The target is a CspA-family cold shock protein from Actinomycetes. The site lies mainly on two helices near its C-terminus and the loops around them, where hydrophobic side chains sit beside acidic ones.

Target sequence: MGIKGEVIRFDTSRGFGFVSPESGGEDVFVHVNDLLVDEGLISPGTTVEFNVEDGERGLKASDVRLAGGARSAGGSGGKSPADSAGDSDVLTLDELSAEITEALLGAVPTMTGGQVLQARQRLLKLAEEHGWVGR

Starting minibinder, 88 residues: SRLRRLLRRLRRLVRRMFRVLVEMFLGPREVDVYLRIDEDGNVELYFPDGTVIDVNEPGPESMLRRIARFIQEFYRRLARRIRRRLAQ

Predicted starting complex, target first:
Amino acid sequence: MGIKGEVIRFDTSRGFGFVSPESGGEDVFVHVNDLLVDEGLISPGTTVEFNVEDGERGLKASDVRLAGGARSAGGSGGKSPADSAGDSDVLTLDELSAEITEALLGAVPTMTGGQVLQARQRLLKLAEEHGWVGR
Amino acid sequence: SRLRRLLRRLRRLVRRMFRVLVEMFLGPREVDVYLRIDEDGNVELYFPDGTVIDVNEPGPESMLRRIARFIQEFYRRLARRIRRRLAQ
């Protein structure tokens, strides 16, 4: 059972990369050892087909191969719209913001106040895009 | 269960947060490192050469380790809050 996606990046000298599923959602890790094709055929923008393994520590691709007949659909990558529908009432924006701030201060004590603010804003935007806060 | 689904979604989110922070502080071209996090919140960094770093073990400080520890702390705090909320 394979899904299609687009290679975001692949570093052949380092032997890994990431693919963005066509269906949306988070990027999926791919190691060169999981490619079924020569890594020289893989570059950013290449459409591939792969299986997703949901490991204990995250998603990774396996059996990665070139997708036949490249799709000409441009830029339909985006967040998954339906996965988060029941979860918005678990955390408020204020709660998420407070937890991000506390964790930043505790883990990266050398950050400036400006850096903390910028990181917090970027992470809150990311969480909103992934459905973690309600409208 | 709802708890297991939410924690899986949280692990997905924090992996994306790791990437965002790495790009913000180290640059968009800088790091081909993969963050893995288990259900208990233990974070490991996987490098292309096969090196694995457990962020809970002693080692040289680096921005990568600091970012990874943020991810670990944030996940653990949020997971505790979610567990408490669902236990009500």

All the complexes here are models, and every binding outcome is predicted from them rather than measured. The binder's first helix faces the target's Gln115 to Trp132 stretch and the loop around Asp87, while its second runs from target Val90 to around Leu104. Each design is compared with the baseline, the best design so far.

Does E73M gain or lose affinity for the target? Neither: predicted affinity is conserved. Glu73, in the binder's second helix, has no steady contact, whereas methionine lies against target Ala103, Gly106 and Ala107. But the pose shifts, and binder Arg2 loses its hydrogen bond to the backbone of target Gly86. The baseline stays.

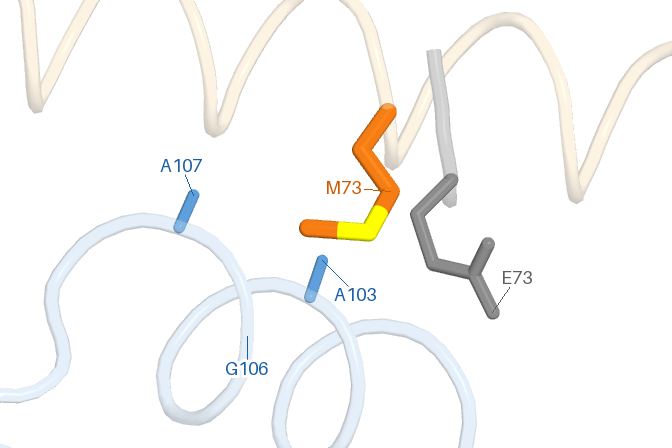
E73M, with the old side chain in gray, the new one in orange, and target Ala103, Gly106 and Ala107 in blue. Here and below, any dashes link polar atoms that lie close in one sampled model; the discussion ignores those that don't recur across predictions.

Is R19Q a better binder, a worse one, or equivalent? Equivalent, by prediction. The pose moves, but neither arginine nor glutamine holds a contact from this first-helix position, and the mutation is not kept.

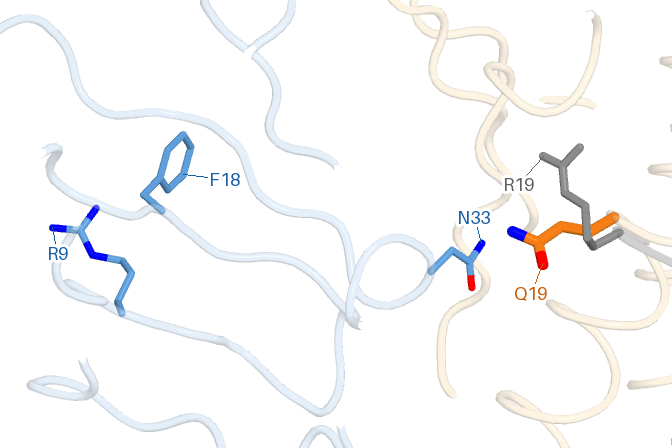
R19Q, shown with target Arg9, Phe18 and Asn33.

Does R66Q reduce affinity? No, it is predicted to raise it greatly. Arg66, in the binder's second helix, only grazes target Ala107 and Val108. Glutamine settles against Val108 and hydrogen-bonds to target Thr110, while binder Phe25, Tyr46 and Met63 gain contacts with target Ala119, Phe16 and Val108, respectively. A shorter, neutral side chain probably suits this largely nonpolar patch better. R66Q joins the baseline.

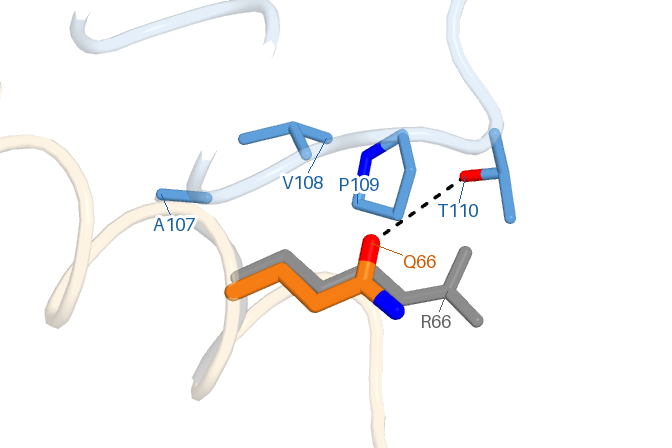
R66Q, with target Ala107, Val108, Pro109 and Thr110.

Imagine the new baseline changed only by F74L: how would its affinity compare? It is predicted to be higher. In the second helix, phenylalanine touches target Leu96, Glu99 and Ile100, and leucine keeps only the last two. Binder Leu21 also reaches target Ala119. A smaller hydrophobic side chain may let the helices fit together more comfortably. F74L is carried forward.

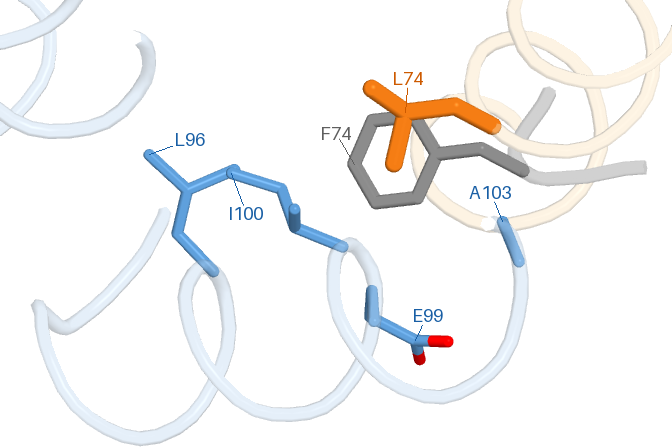
F74L, with target Leu96, Glu99, Ile100 and Ala103.

Does L6H gain affinity or lose it? It loses predicted affinity. Leu6, in the binder's first helix, rests on target Asp87, Val90 and Trp132. Histidine trades the tryptophan for target Gly86, and binder Arg2 and Arg9 lose hydrogen bonds to the target backbone. A polar ring is probably a poorer partner for the valine and tryptophan, so leucine stays.

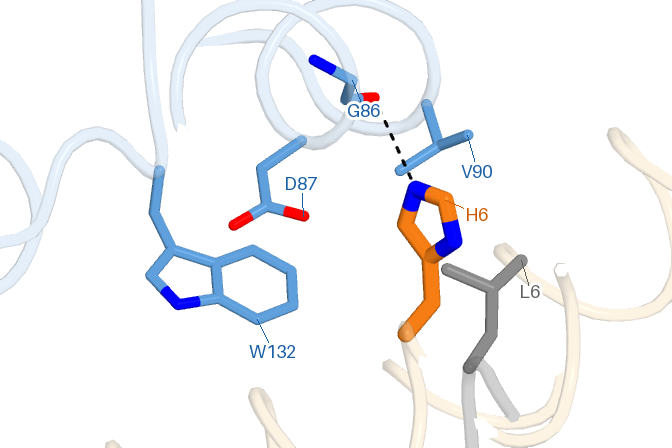
L6H, with target Gly86, Asp87, Val90 and Trp132.

How does L13F rate: better, worse or equivalent? Its modeled binding is equivalent. From the first helix, phenylalanine meets the same target residues as leucine: Leu126, Ala127, His130 and Trp132. The pose shifts, apparently accommodating the ring without benefit, and the baseline stands.

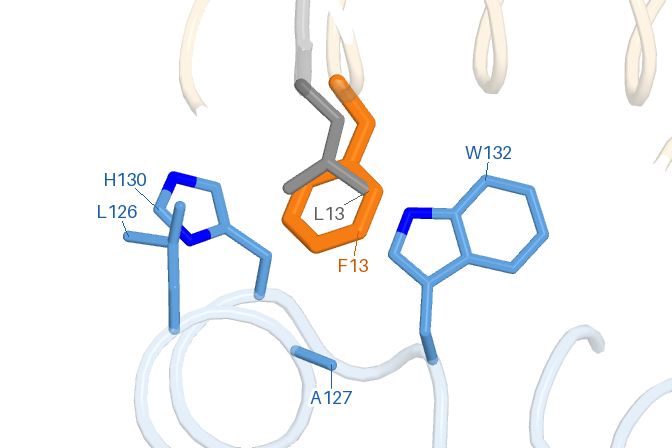
L13F, with target Leu126, Ala127, His130 and Trp132.

Does L10V weaken binding? Yes, it is predicted to. Both side chains reach target Trp132 from the first helix, but with valine in place, binder Leu6 and Ile82 lose touch with that ring. Leucine's extra length may hold the hydrophobic cluster together, and it is retained.

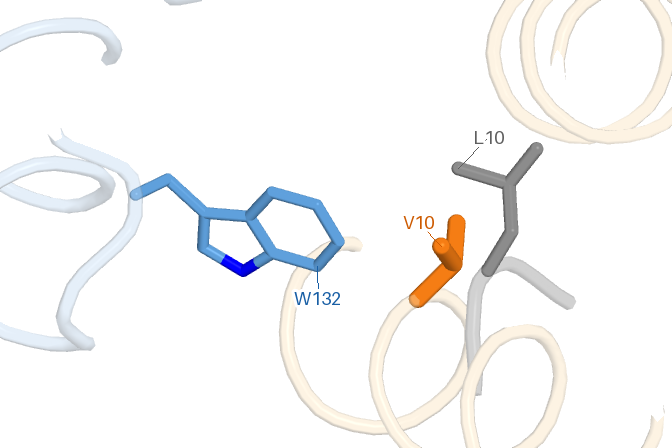
L10V, with target Trp132.

What if the only difference were R36N? Computed affinity is roughly unchanged. Arg36, on the binder's first strand, has no lasting partner, while asparagine touches target His31. This contact outside the main site seems to add little, and the design is set aside.

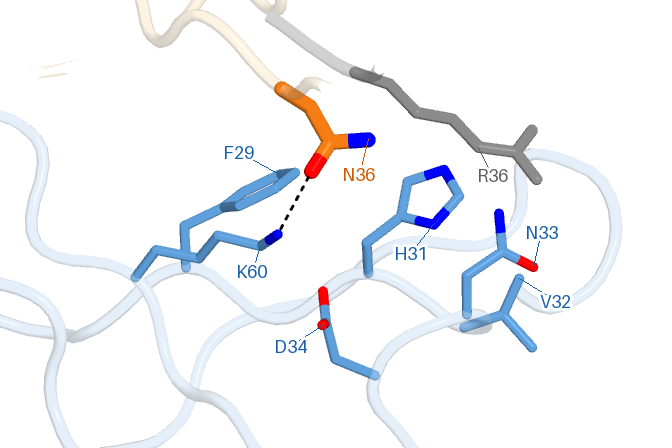
R36N, with target residues including Phe29, His31 and Asn33.

Is affinity gained or lost with L13K? The model says lost. Leucine lies against target Leu126, Ala127, His130 and Trp132, but lysine keeps only Trp132. The pose shifts, and binder Arg2 loses its salt bridges to target Asp87 and Asp89. Since phenylalanine is tolerated here, charge is a likelier problem than bulk. Leucine stays.

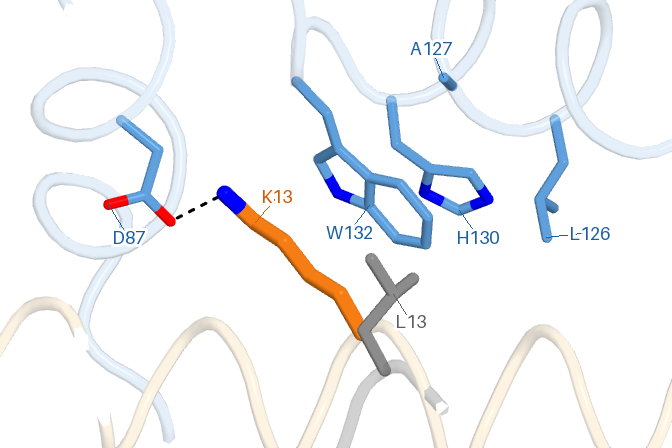
L13K, with target Asp87, Leu126, Ala127, His130 and Trp132.

Does F70L make a better, worse or equivalent binder? A worse one, by prediction. Phe70, in the binder's second helix, spans both main target helices, touching Ile100, Ala103 and Leu104 on one and Leu123 on the other. Leucine picks up target Ala107 but loses Ile100 and Leu123, and binder Gln66 loses its hydrogen bond. The ring's reach appears to matter, and the baseline keeps it.

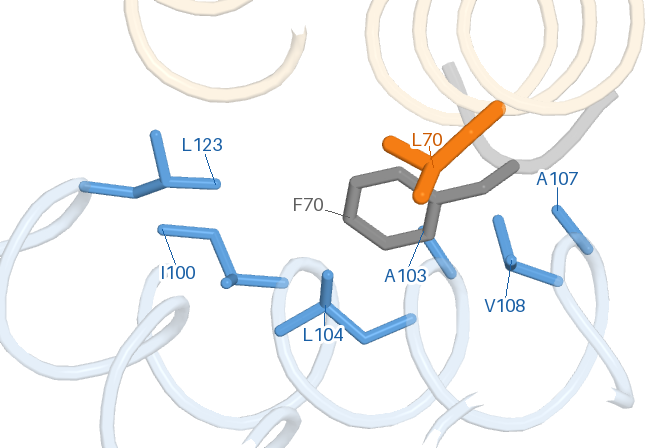
F70L, with target residues including Ile100, Leu104, Ala107 and Leu123.

Does D32P lower affinity? No, predicted affinity stays about the same. Proline removes a charge and restricts the backbone of a binder loop. The pose moves, but neither residue steadily engages the target, and the mutation is dropped.

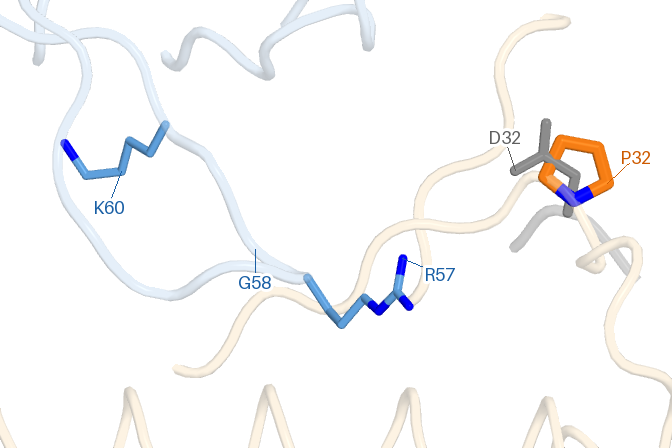
D32P, with target Arg57, Gly58 and Lys60.

How would a design differing only by R5Y compare? Its expected affinity is comparable. Arg5, in the binder's first helix, forms a salt bridge with target Asp87, which tyrosine merely brushes. Binder Arg2 and Arg9 also pair with that aspartate, perhaps making this bridge dispensable. The baseline is unchanged.

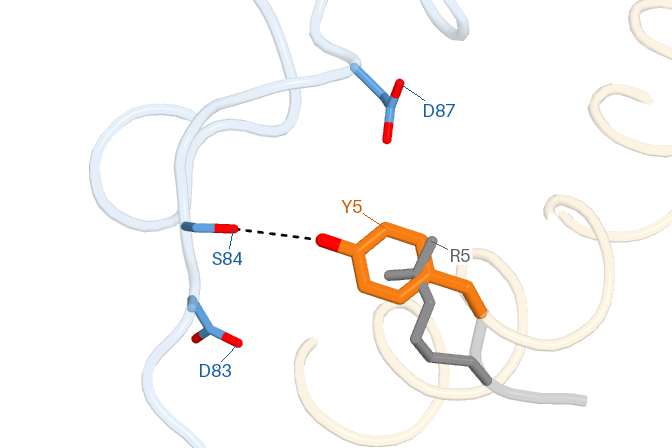
R5Y, with target Asp83, Ser84 and Asp87.

Does L74K gain or lose affinity? It is predicted to lose a great deal. Leucine sits against target Glu99 and Ile100, while the lysine design yields no reliable pose from which to read contacts. Burying a charge beside Ile100 may cost more than pairing with Glu99 could repay. Leucine remains.

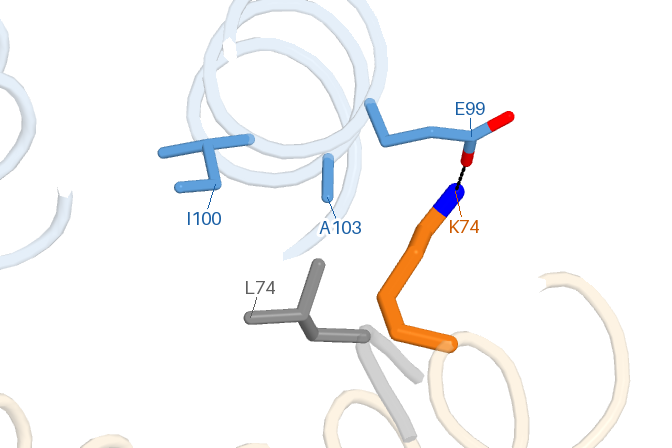
L74K, with target Glu99, Ile100 and Ala103.

Is Q66M better, worse or equivalent? Predicted binding is equivalent, so glutamine stays. In a shifted pose, methionine rests on target Val108 and Thr110 without the hydrogen bond. This suggests that the earlier gain here owes more to removing arginine than to that particular bond.

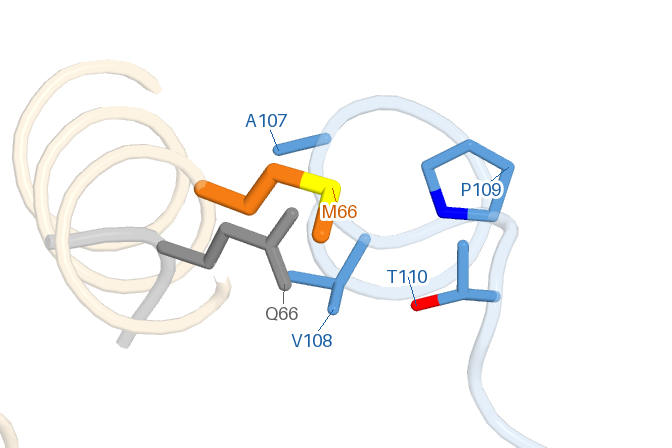
Q66M, with target Ala107, Val108, Pro109 and Thr110.

Does R19Q reduce affinity now that the baseline carries R66Q and F74L? No, it again leaves predicted affinity about where it was. Neither side chain finds a steady partner on the target, and arginine is retained.

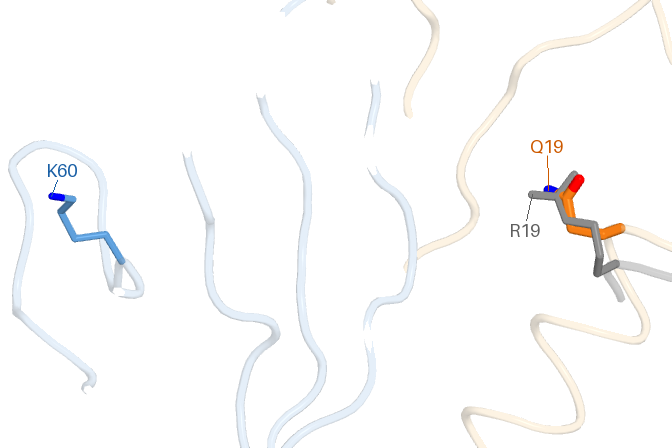
R19Q, with target Lys60.

Suppose the sole change is Y34F: what happens to affinity? The prediction hardly moves. Tyr34, on the binder's first strand, has no consistent contact in the baseline. Without its hydroxyl, the ring meets target His31, but as with R36N, reaching that histidine brings no clear advantage. The baseline holds.

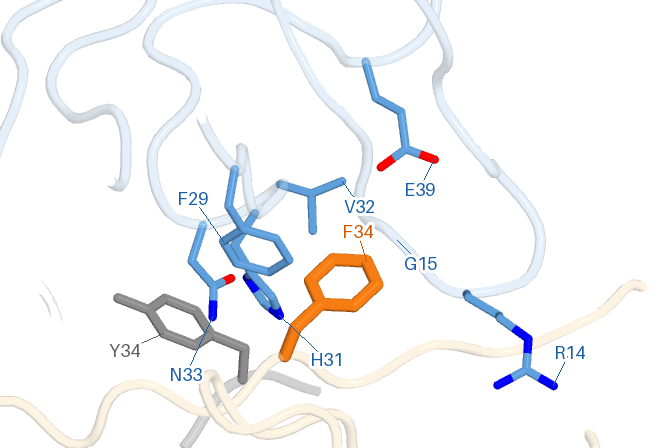
Y34F, with target residues including Arg14, Phe29 and His31.

Does R85K bring a gain or a loss? Neither: computed affinity is conserved. Although the pose shifts, lysine does arginine's job at the end of the second helix, hydrogen-bonding to the backbone of target Val90 and pairing with target Glu95. Either positive group seems to serve, and arginine stays.

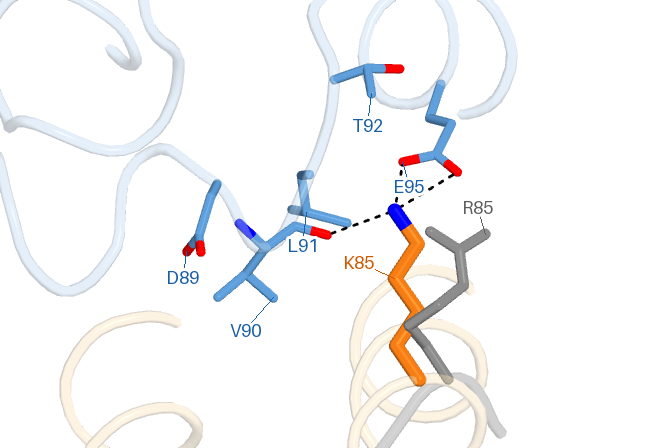
R85K, with target residues including Val90, Leu91 and Glu95.

Is I82K a better binder, a worse one, or equivalent? It is predicted to be worse. Ile82, in the binder's second helix, nestles against target Leu91 and Trp132. Lysine keeps Leu91, touches target Asp89 and hydrogen-bonds to the backbone of target Ser88 and Val90, but leaves the tryptophan. Binder Arg2 and Arg5 also lose their salt bridges to target Asp87. The new polar contacts apparently cannot cover these losses, so isoleucine stays.

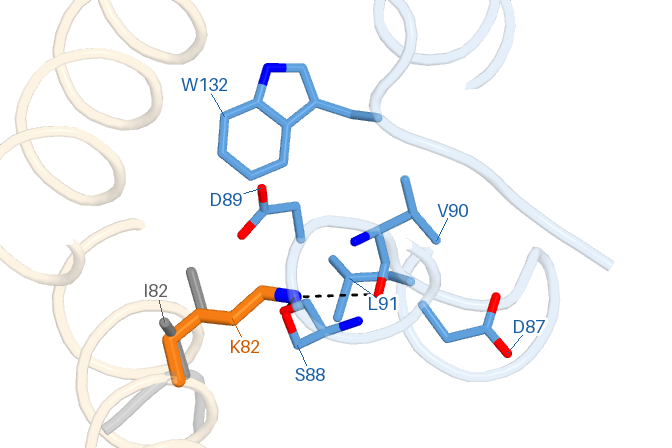
I82K, with the old binder laid onto the new pose and target residues including Ser88, Val90, Leu91 and Trp132.

The best design in the series carries R66Q and F74L, and is predicted to bind far better than the start.

Its sequence: SRLRRLLRRLRRLVRRMFRVLVEMFLGPREVDVYLRIDEDGNVELYFPDGTVIDVNEPGPESMLRQIARFIQELYRRLARRIRRRLAQ

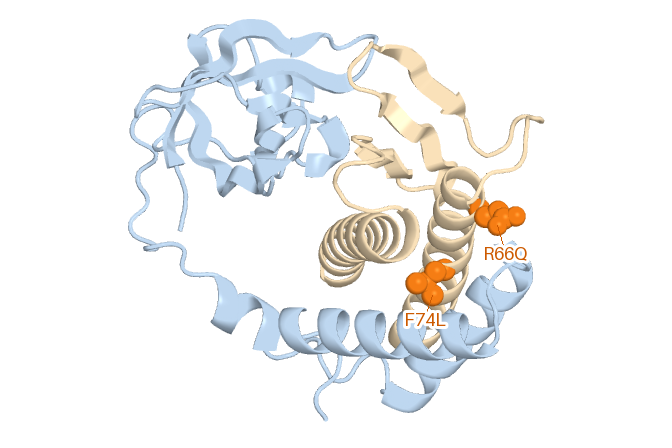
The whole final complex, with the target in pale blue, the binder in pale orange, and the R66Q and F74L side chains as orange spheres.

For this target, the predictions favor two helices with a hydrophobic face and a positively charged edge. Binder Leu6, Leu10, Leu13 and Ile82 gather around target Trp132 and do best as sizable nonpolar side chains, with phenylalanine also accepted at 13. Binder Met17, Leu21, Met24, Phe25 and Leu78 extend that face, though no mutation tests them. Size preferences are local: binder position 70 favors phenylalanine over leucine, while position 74, a helical turn away, favors the reverse. Position 66 favors a neutral side chain, either glutamine or methionine.

Along the edge, binder Arg2, Arg5 and Arg9 face target Asp87 and Asp89, and binder Arg77, Arg81 and Arg85 face target Glu95 and Glu99. There is some freedom here, since tyrosine serves at 5 and lysine at 85, and the mutations tried at binder positions 19, 32, 34 and 36 matter little. The predictions argue against arginine at 66, histidine at 6, shrinking the side chain at 10 or 70, and placing lysine in the hydrophobic face at 13, 82 or, above all, 74.